The site on this target, a NUDIX domain-containing protein from Bacteroidota, posed a problem of mixed chemistry. Its strands presented aromatic rings next to charged and polar side chains, so a helical binder had to cover a greasy surface while offering partners to the polar groups around it.

Target sequence: MKYIDCVGLIVVENRELMLAFSKNKNAWYLPGGKVDAGETPLQAMQREIREELNMDLPADSLHWYYHITAPAFGENNVEMRQNCFLHQLRQTPQPSAEIGAVRFFSLETYRKEQHQVRGVLLAFEKLQQDGLVD

Starting sequence of the 75-residue minibinder: QESEEDSEQRRELERMFEALIKKFNELIEEGYFNEELADKLQKLGTSLNKLDVEAYRKYIEKVDKELDEIKKKQQ

Predicted complex (target, then binder):
Amino acid sequence: MKYIDCVGLIVVENRELMLAFSKNKNAWYLPGGKVDAGETPLQAMQREIREELNMDLPADSLHWYYHITAPAFGENNVEMRQNCFLHQLRQTPQPSAEIGAVRFFSLETYRKEQHQVRGVLLAFEKLQQDGLVD
Amino acid sequence: QESEEDSEQRRELERMFEALIKKFNELIEEGYFNEELADKLQKLGTSLNKLDVEAYRKYIEKVDKELDEIKKKQQ
Repeated sequence: MKYIDCVGLIVVENRELMLAFSKNKNAWYLPGGKVDAGETPLQAMQREIREELNMDLPADSLHWYYHITAPAFGENNVEMRQNCFLHQLRQTPQPSAEIGAVRFFSLETYRKEQHQVRGVLLAFEKLQQDGLVD
Repeated sequence: QESEEDSEQRRELERMFEALIKKFNELIEEGYFNEELADKLQKLGTSLNKLDVEAYRKYIEKVDKELDEIKKKQQ
């Protein structure tokens, strides 16, 4: 079994999950991305958020929450593994050119979007189980 | 259903599990991340109320020992 390692940021405020809109993919995703060669997941999380949202996240502001696994599209014996970190905002996110917006969602409002990303739906499921969102 | 003694033991196990998560995050802050340990911690988090108290305690203690061994190597 091969793994594609990714990271995702979990920010919950008022029982809603923060997502970032990808202009290129026309969908709302957890802020994050793939882990580069030679990076730890924490380093990847910090790099991705600096690139996407212009925030510098100290290591002590990121707490590993869990990982999400899913079959990689079009690949046999390859799974995507997204390590997700909890964070409480200390500054206002500033979306980059690739990220068009940041917004907080309930699961109900997310399901009204044109596209639902599987990893986001799994994040909502975990957060519901933990009593952090409705 | 669950006795008062069992409820108190499960609360202690919850605190022990949170202590494991704290240790894991300390290793992460030091630049260490172990996917196998992440998997074990996720399994512990999802099984807290599904296993009997003694079985869960033994599993926590095993993972705690693994975390401590890794922390020793970091020093």

All structures and effects described here came from computation, and none was measured in an experiment.

At the start, binder residues Ile21, Phe24 and Ile28 in helix 1, Phe33 in the following loop, and Ala38 and Leu41 in helix 2 surrounded the target's Trp64. Binder Asn25 and Gln42 hydrogen-bonded to the target backbone, and binder Glu35 formed a salt bridge with target Arg81. Each step mutated the best design so far, called the template. Mutated positions always belong to the binder.

## Step 1: Positions 25, 42 and 74

Asn25→Ser, Gln42→Ala and Gln74→Ala together gave a large predicted loss. Asn25 had lain against target His63 and Trp64 and bonded to the Trp64 backbone, while Gln42 had touched target Tyr66 and bonded to the His67 backbone. Gln74, in helix 3, had no stable contact. The variant could not be placed on the target with confidence. Disturbing both backbone bonds at once may have been the cause, but no single mutation could be blamed.

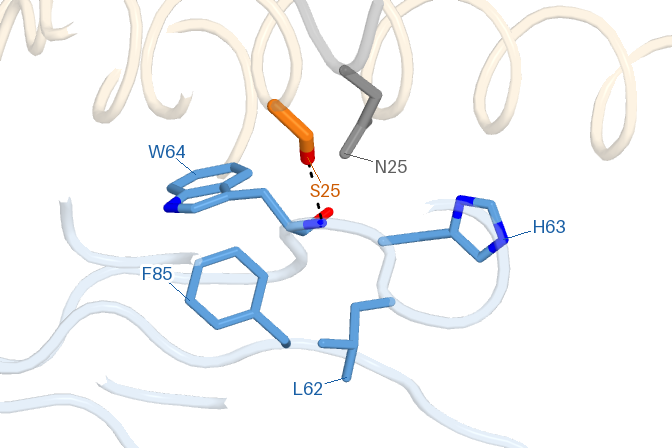
Asn25→Ser near target Leu62, His63, Trp64 and Phe85, with the old side chain in gray, the new one in orange and target residues in blue. Here and below, any dashes link polar atoms that lie close in one sampled model; some don't hold up in repeat predictions, and the text doesn't count them.

## Step 2: Position 25

Asn25→Ile alone was computed to be strongly unfavorable, and no reliable pose emerged. Isoleucine has no side-chain group that can hydrogen-bond to the target's Trp64 backbone, and its branched shape is awkward in close quarters. The position probably needed a compact polar residue.

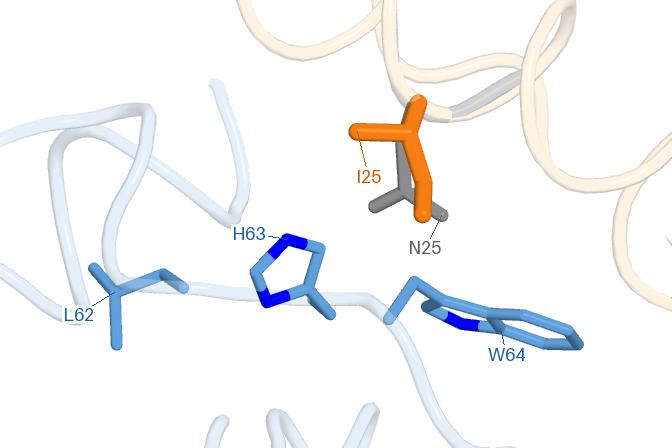
Asn25→Ile, overlaid on the earlier pose, with target Leu62, His63 and Trp64.

## Step 3: Position 39

Asp39→Glu was predicted to be neutral, so the template stayed. Aspartate in helix 2 had hydrogen-bonded to target His67, whereas the longer glutamate rested against that residue. The charge was unchanged, and the packing may have roughly repaid the lost bond.

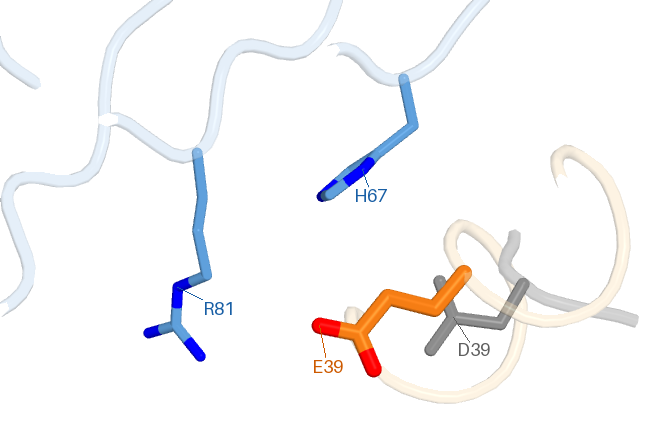
Asp39→Glu with target His67 and Arg81.

## Step 4: Positions 33, 38 and 41

The combination of Phe33→Met, Ala38→Leu and Leu41→Lys ranked far lower. All three original residues had touched target Trp64, and Phe33 had also reached Pro41 and Asn83. With no dependable model of the new complex, the cause could only be inferred: the mutations removed a ring, added bulk and brought a charge to a largely nonpolar cluster.

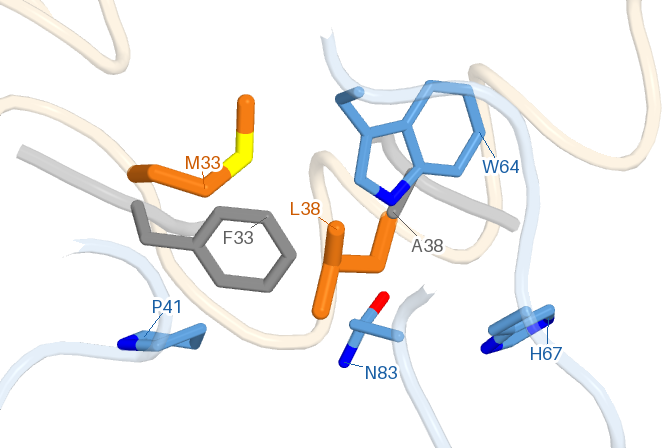
Phe33→Met and Ala38→Leu, overlaid on the earlier pose, with target Pro41, Trp64, His67 and Asn83.

## Step 5: Positions 24, 28 and 35

With Phe24→Thr, Ile28→Lys and Glu35→Met, the design was predicted to bind far more weakly, and its placement became uncertain. Phe24 and Ile28 had covered target Trp64, with Ile28 also meeting Leu42. Glu35 had paired with target Arg81 and hydrogen-bonded to Asn83. The mutations put polar groups where the target was greasy and a greasy group where it was polar, and either mismatch could have mattered.

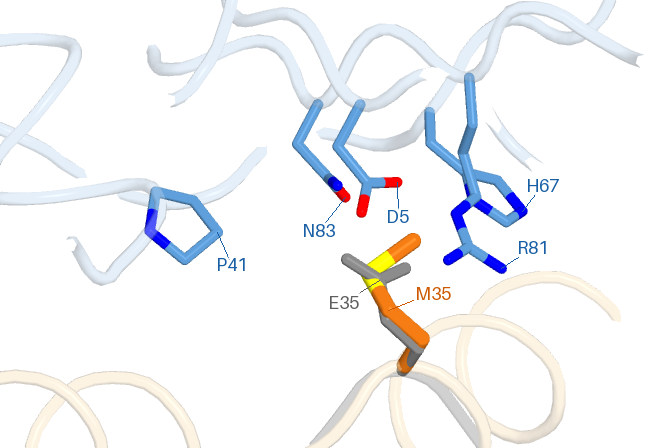
Glu35→Met, overlaid on the earlier pose, with target Asp5, Pro41, His67, Arg81 and Asn83.

## Step 6: Position 29

Glu29→Gln brought a predicted gain and became the template. The glutamate in helix 1 had sat against target Asp60, acid beside acid. Glutamine instead packed against target Ala59 and hydrogen-bonded to the backbone of Ala59 and Asp60. An amide is uncharged and can donate hydrogen bonds to backbone carbonyls, which a carboxylate cannot, and this likely explained the gain.

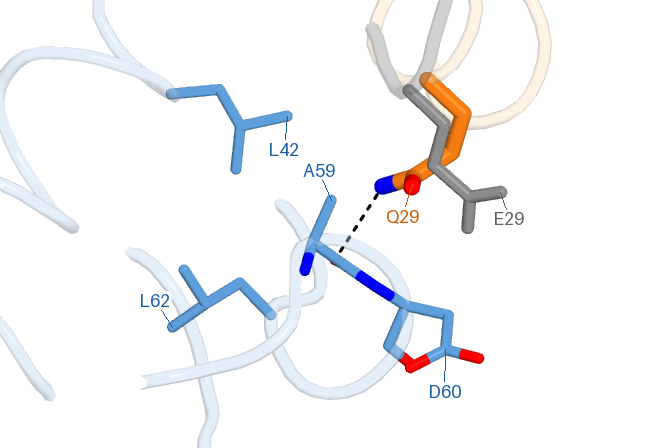
Glu29→Gln with target Leu42, Ala59, Asp60 and Leu62.

## Step 7: Positions 24, 25 and 29

Phe24→Met, Asn25→Ser and Gln29→Arg were predicted to be highly deleterious as a set. The original residues had run along helix 1, contacting target His63 and Trp64 and the backbone at Ala59 and Asp60. Arginine might have seemed a natural partner for Asp60, but the variant yielded no trustworthy pose in which to check. Its bulk, the missing phenyl ring and the shorter residue at 25 all remained suspects.

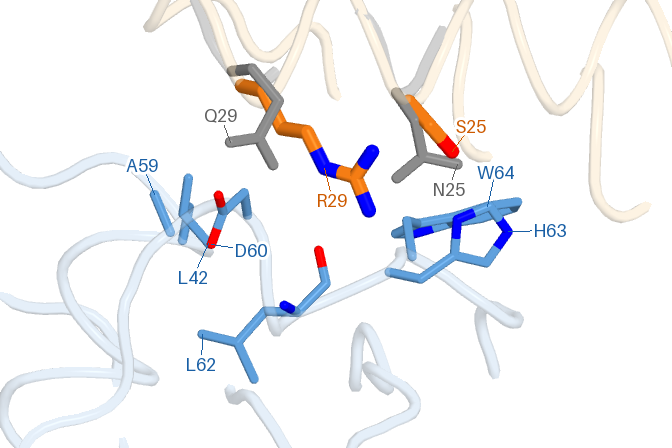
Gln29→Arg and Asn25→Ser, overlaid on the earlier pose, with target Leu42, Ala59, Asp60, Leu62, His63 and Trp64.

## Step 8: Position 42

Gln42→Ser ranked higher and was carried forward. Like glutamine, serine touched target Tyr66 and His67 and hydrogen-bonded to the His67 backbone, so the contacts did not explain the difference. One possibility was that a short hydroxyl side chain made the same bond with less flexibility to give up.

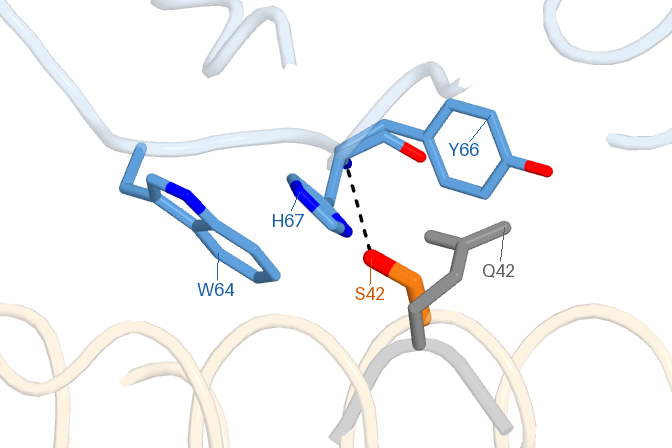
Gln42→Ser with target Trp64, Tyr66 and His67.

## Step 9: Positions 21, 35 and 38

A large predicted loss followed Ile21→Val, Glu35→His and Ala38→Gly. Valine still reached target Trp64. Histidine hydrogen-bonded to target Asp5 and His67 and lay against Arg81, removing the like-charge pairing with Asp5 but giving up the bond to Asn83. Glycine hardly grazed Trp64, where alanine had packed, and binder Phe33 lost that ring too. Thinner cover over Trp64 and glycine's poor helix propensity may have contributed, though the mutations were not separated.

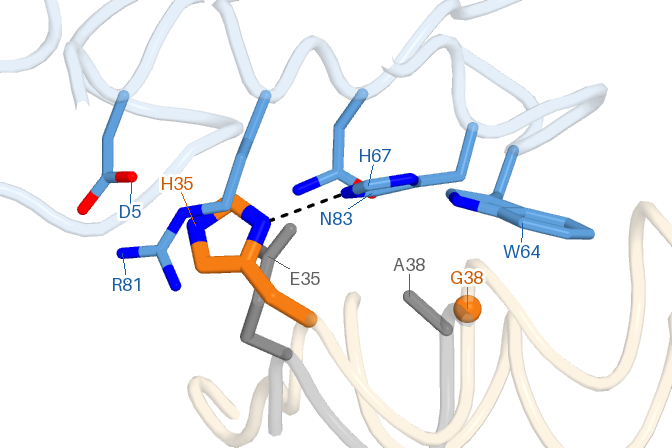
Glu35→His and Ala38→Gly with target Asp5, Trp64, His67, Arg81 and Asn83.

## Step 10: Positions 9, 19 and 39

Gln9→Glu, Ala19→Val and Asp39→Glu were computed to be favorable, and all three entered the template. Positions 9 and 19 in helix 1 made no lasting target contact before or after. Glu39 kept the packing against target His67 without aspartate's hydrogen bond. Elsewhere, binder Thr46 gained contact with target Lys126, and binder Glu35 stopped packing against His67. Because Asp39→Glu had been neutral alone in an earlier template, the source of the gain was unclear.

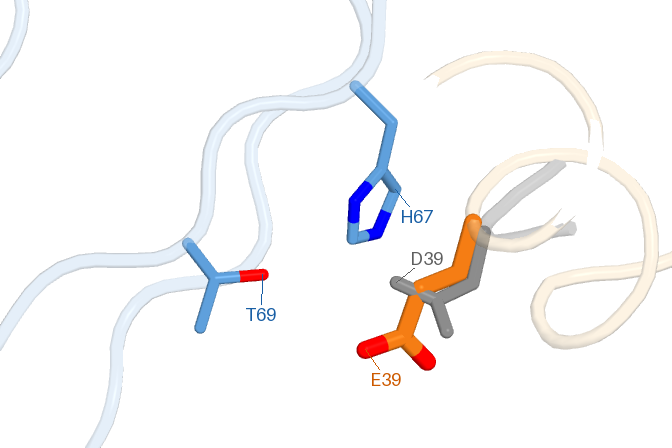
Asp39→Glu with target His67 and Thr69.

## Step 11: Position 38

Ala38→His ranked far below the template and left no credible pose. The alanine methyl had nestled against target Trp64 and His67, where an imidazole ring probably could not fit. The earlier losses involving leucine and glycine agreed with a space suited to a methyl group, although those variants had carried other mutations.

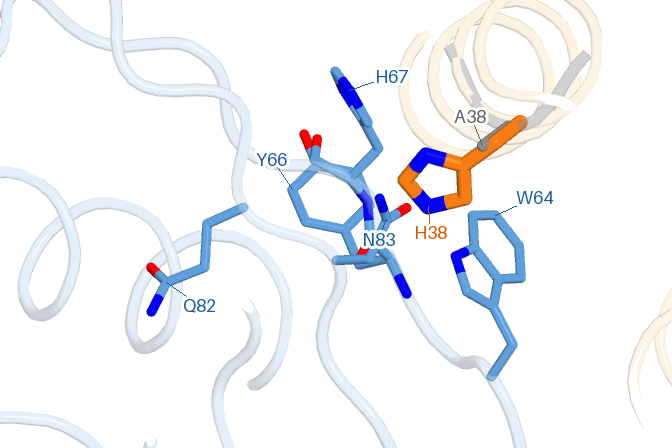
Ala38→His, overlaid on the earlier pose, with target Trp64, Tyr66, His67, Gln82 and Asn83.

## Step 12: Position 33

The Phe33→Leu variant was predicted to bind more weakly. Leucine kept the loop's contacts with target Pro41 and Asn83 but not with Trp64, and binder Glu35 lost its salt bridge to Arg81. The larger, flat ring may have helped seat both the loop and the start of helix 2, which hydrophobicity alone did not achieve.

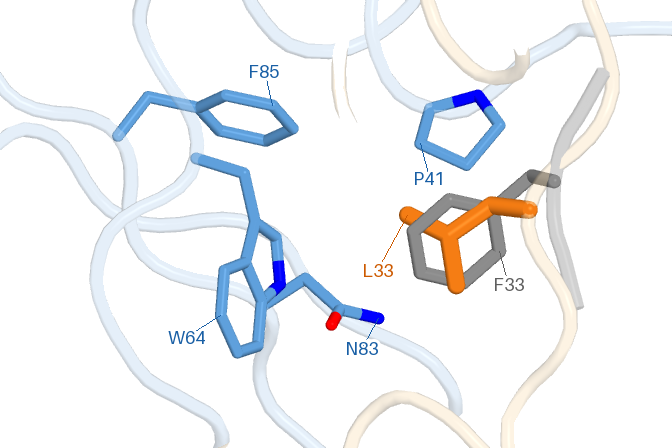
Phe33→Leu with target Pro41, Trp64, Asn83 and Phe85.

## Step 13: Position 28

Ile28→Met was computed to be unfavorable. Methionine held on to target Trp64 and reached Phe85, but left Leu42, while binder Phe33 slipped off Trp64. The flexible, unbranched chain seemed to fill the space between Leu42 and Trp64 less well than isoleucine.

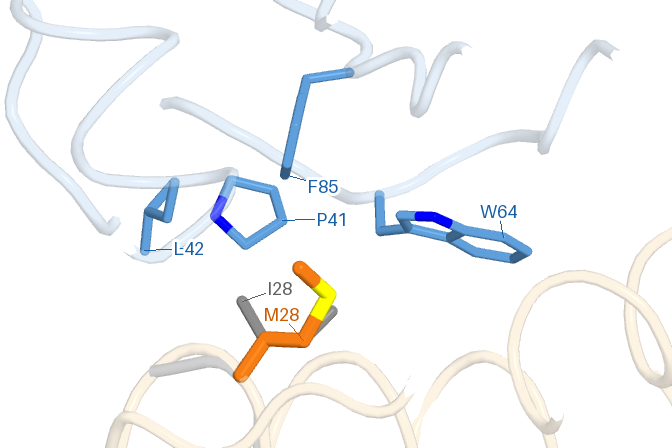
Ile28→Met with target Pro41, Leu42, Trp64 and Phe85.

## Step 14: Positions 33, 38 and 42

Phe33→Gln, Ala38→Phe and Ser42→Phe produced a large predicted loss, with no convincing placement on the target. The loop lost the ring that had met target Pro41, Trp64 and Asn83. Meanwhile, bulky rings replaced two small residues facing target His67, removing the hydroxyl that had bonded to its backbone. Crowding was a plausible cause, but the individual effects were unresolved.

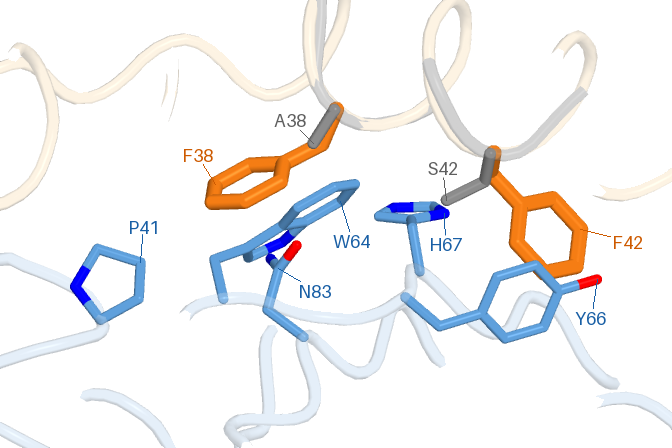
Ser42→Phe and Ala38→Phe, overlaid on the earlier pose, with target Pro41, Trp64, Tyr66, His67 and Asn83.

## Step 15: Position 28

Ile28→Phe was predicted to be strongly deleterious. The ring touched target Pro41, Leu42 and Phe85 but abandoned Trp64, as did binder Phe33. Of the residues modelled in contact here, only isoleucine bridged Leu42 and Trp64, which suggested that shape mattered more than added hydrophobic area.

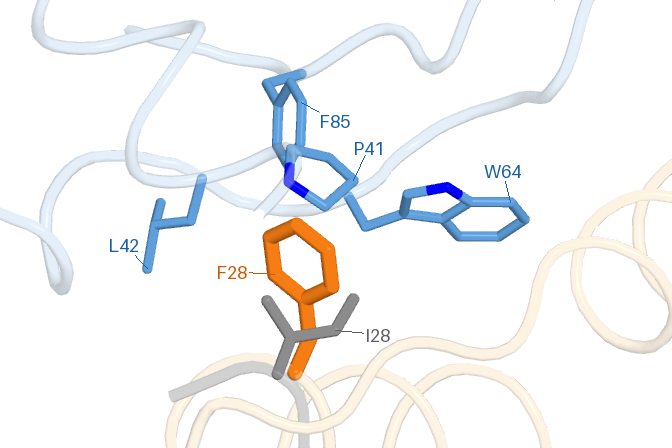
Ile28→Phe with target Pro41, Leu42, Trp64 and Phe85.

## Step 16: Positions 14, 25 and 46

With Glu14→Lys, Asn25→Ser and Thr46→Asp, the design was predicted to bind more tightly and became the template. Position 14 stayed clear of the target. Ser25 no longer packed against target Trp64 but kept the bond to its backbone and the contact with His63. Asp46 in helix 2 left target Lys126 and added a hydrogen bond to Tyr66, which threonine had only touched. Binder Ile28 also reached Phe85, and binder Gln29 touched Asp60 and bonded to His63, although Phe33 lost Trp64.

The new polar bonds may have helped, but no mutation could be credited alone. Serine was evidently acceptable at 25 in this setting, so its presence in steps 1 and 7 was not enough to explain those losses.

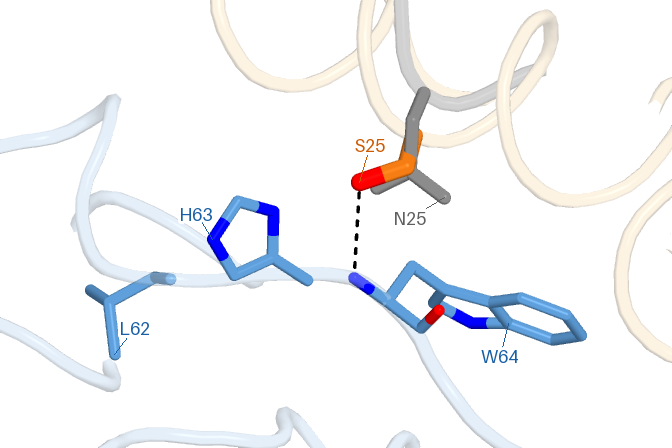
Asn25→Ser with target Leu62, His63 and Trp64.

## The resulting design

The design from step 16 was the best overall, ranking far higher than the start with a confidently predicted interface. It carried Gln9→Glu, Glu14→Lys, Ala19→Val, Asn25→Ser, Glu29→Gln, Asp39→Glu, Gln42→Ser and Thr46→Asp.

Final sequence: QESEEDSEERRELKRMFEVLIKKFSELIQEGYFNEELAEKLSKLGDSLNKLDVEAYRKYIEKVDKELDEIKKKQQ

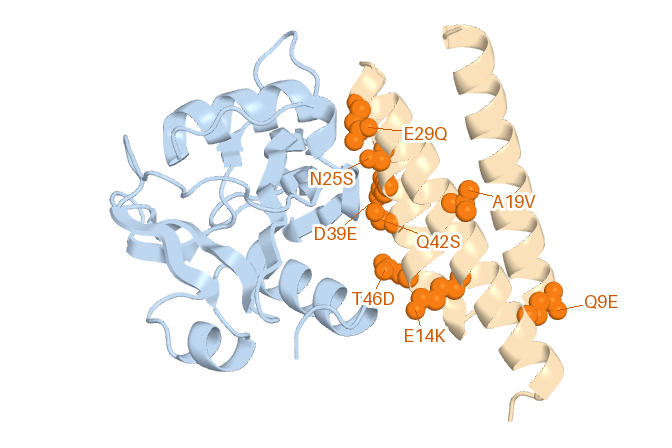
The whole final complex, with the target in pale blue, the binder in pale orange and side chains that differ from the start as orange spheres.

## What this target wanted

The predictions favored a closely fitted nonpolar cover for target Trp64, built from binder Ile21, Phe24, Ile28, Ala38 and Leu41, with Phe33 alongside on target Pro41 and Asn83. Single mutations supported isoleucine at 28, a tiny side chain at 38 and an aromatic ring at 33. Positions 21, 24 and 41 were changed only in combinations, so their requirements were less certain.

Around this core, the predictions favored polar residues able to bond to the target backbone: serine or asparagine at 25, glutamine at 29 and serine at 42. The best design also kept Glu35 for target Arg81 and Asn83 and placed Asp46 against Tyr66, though neither was tested alone. Either acid served at 39, beside target His67.

The changes to avoid, by these predictions, were a branched hydrophobe at 25, an acid at 29 next to target Asp60, added bulk at 38, and even nonpolar replacements at 28 or 33 that altered the fit.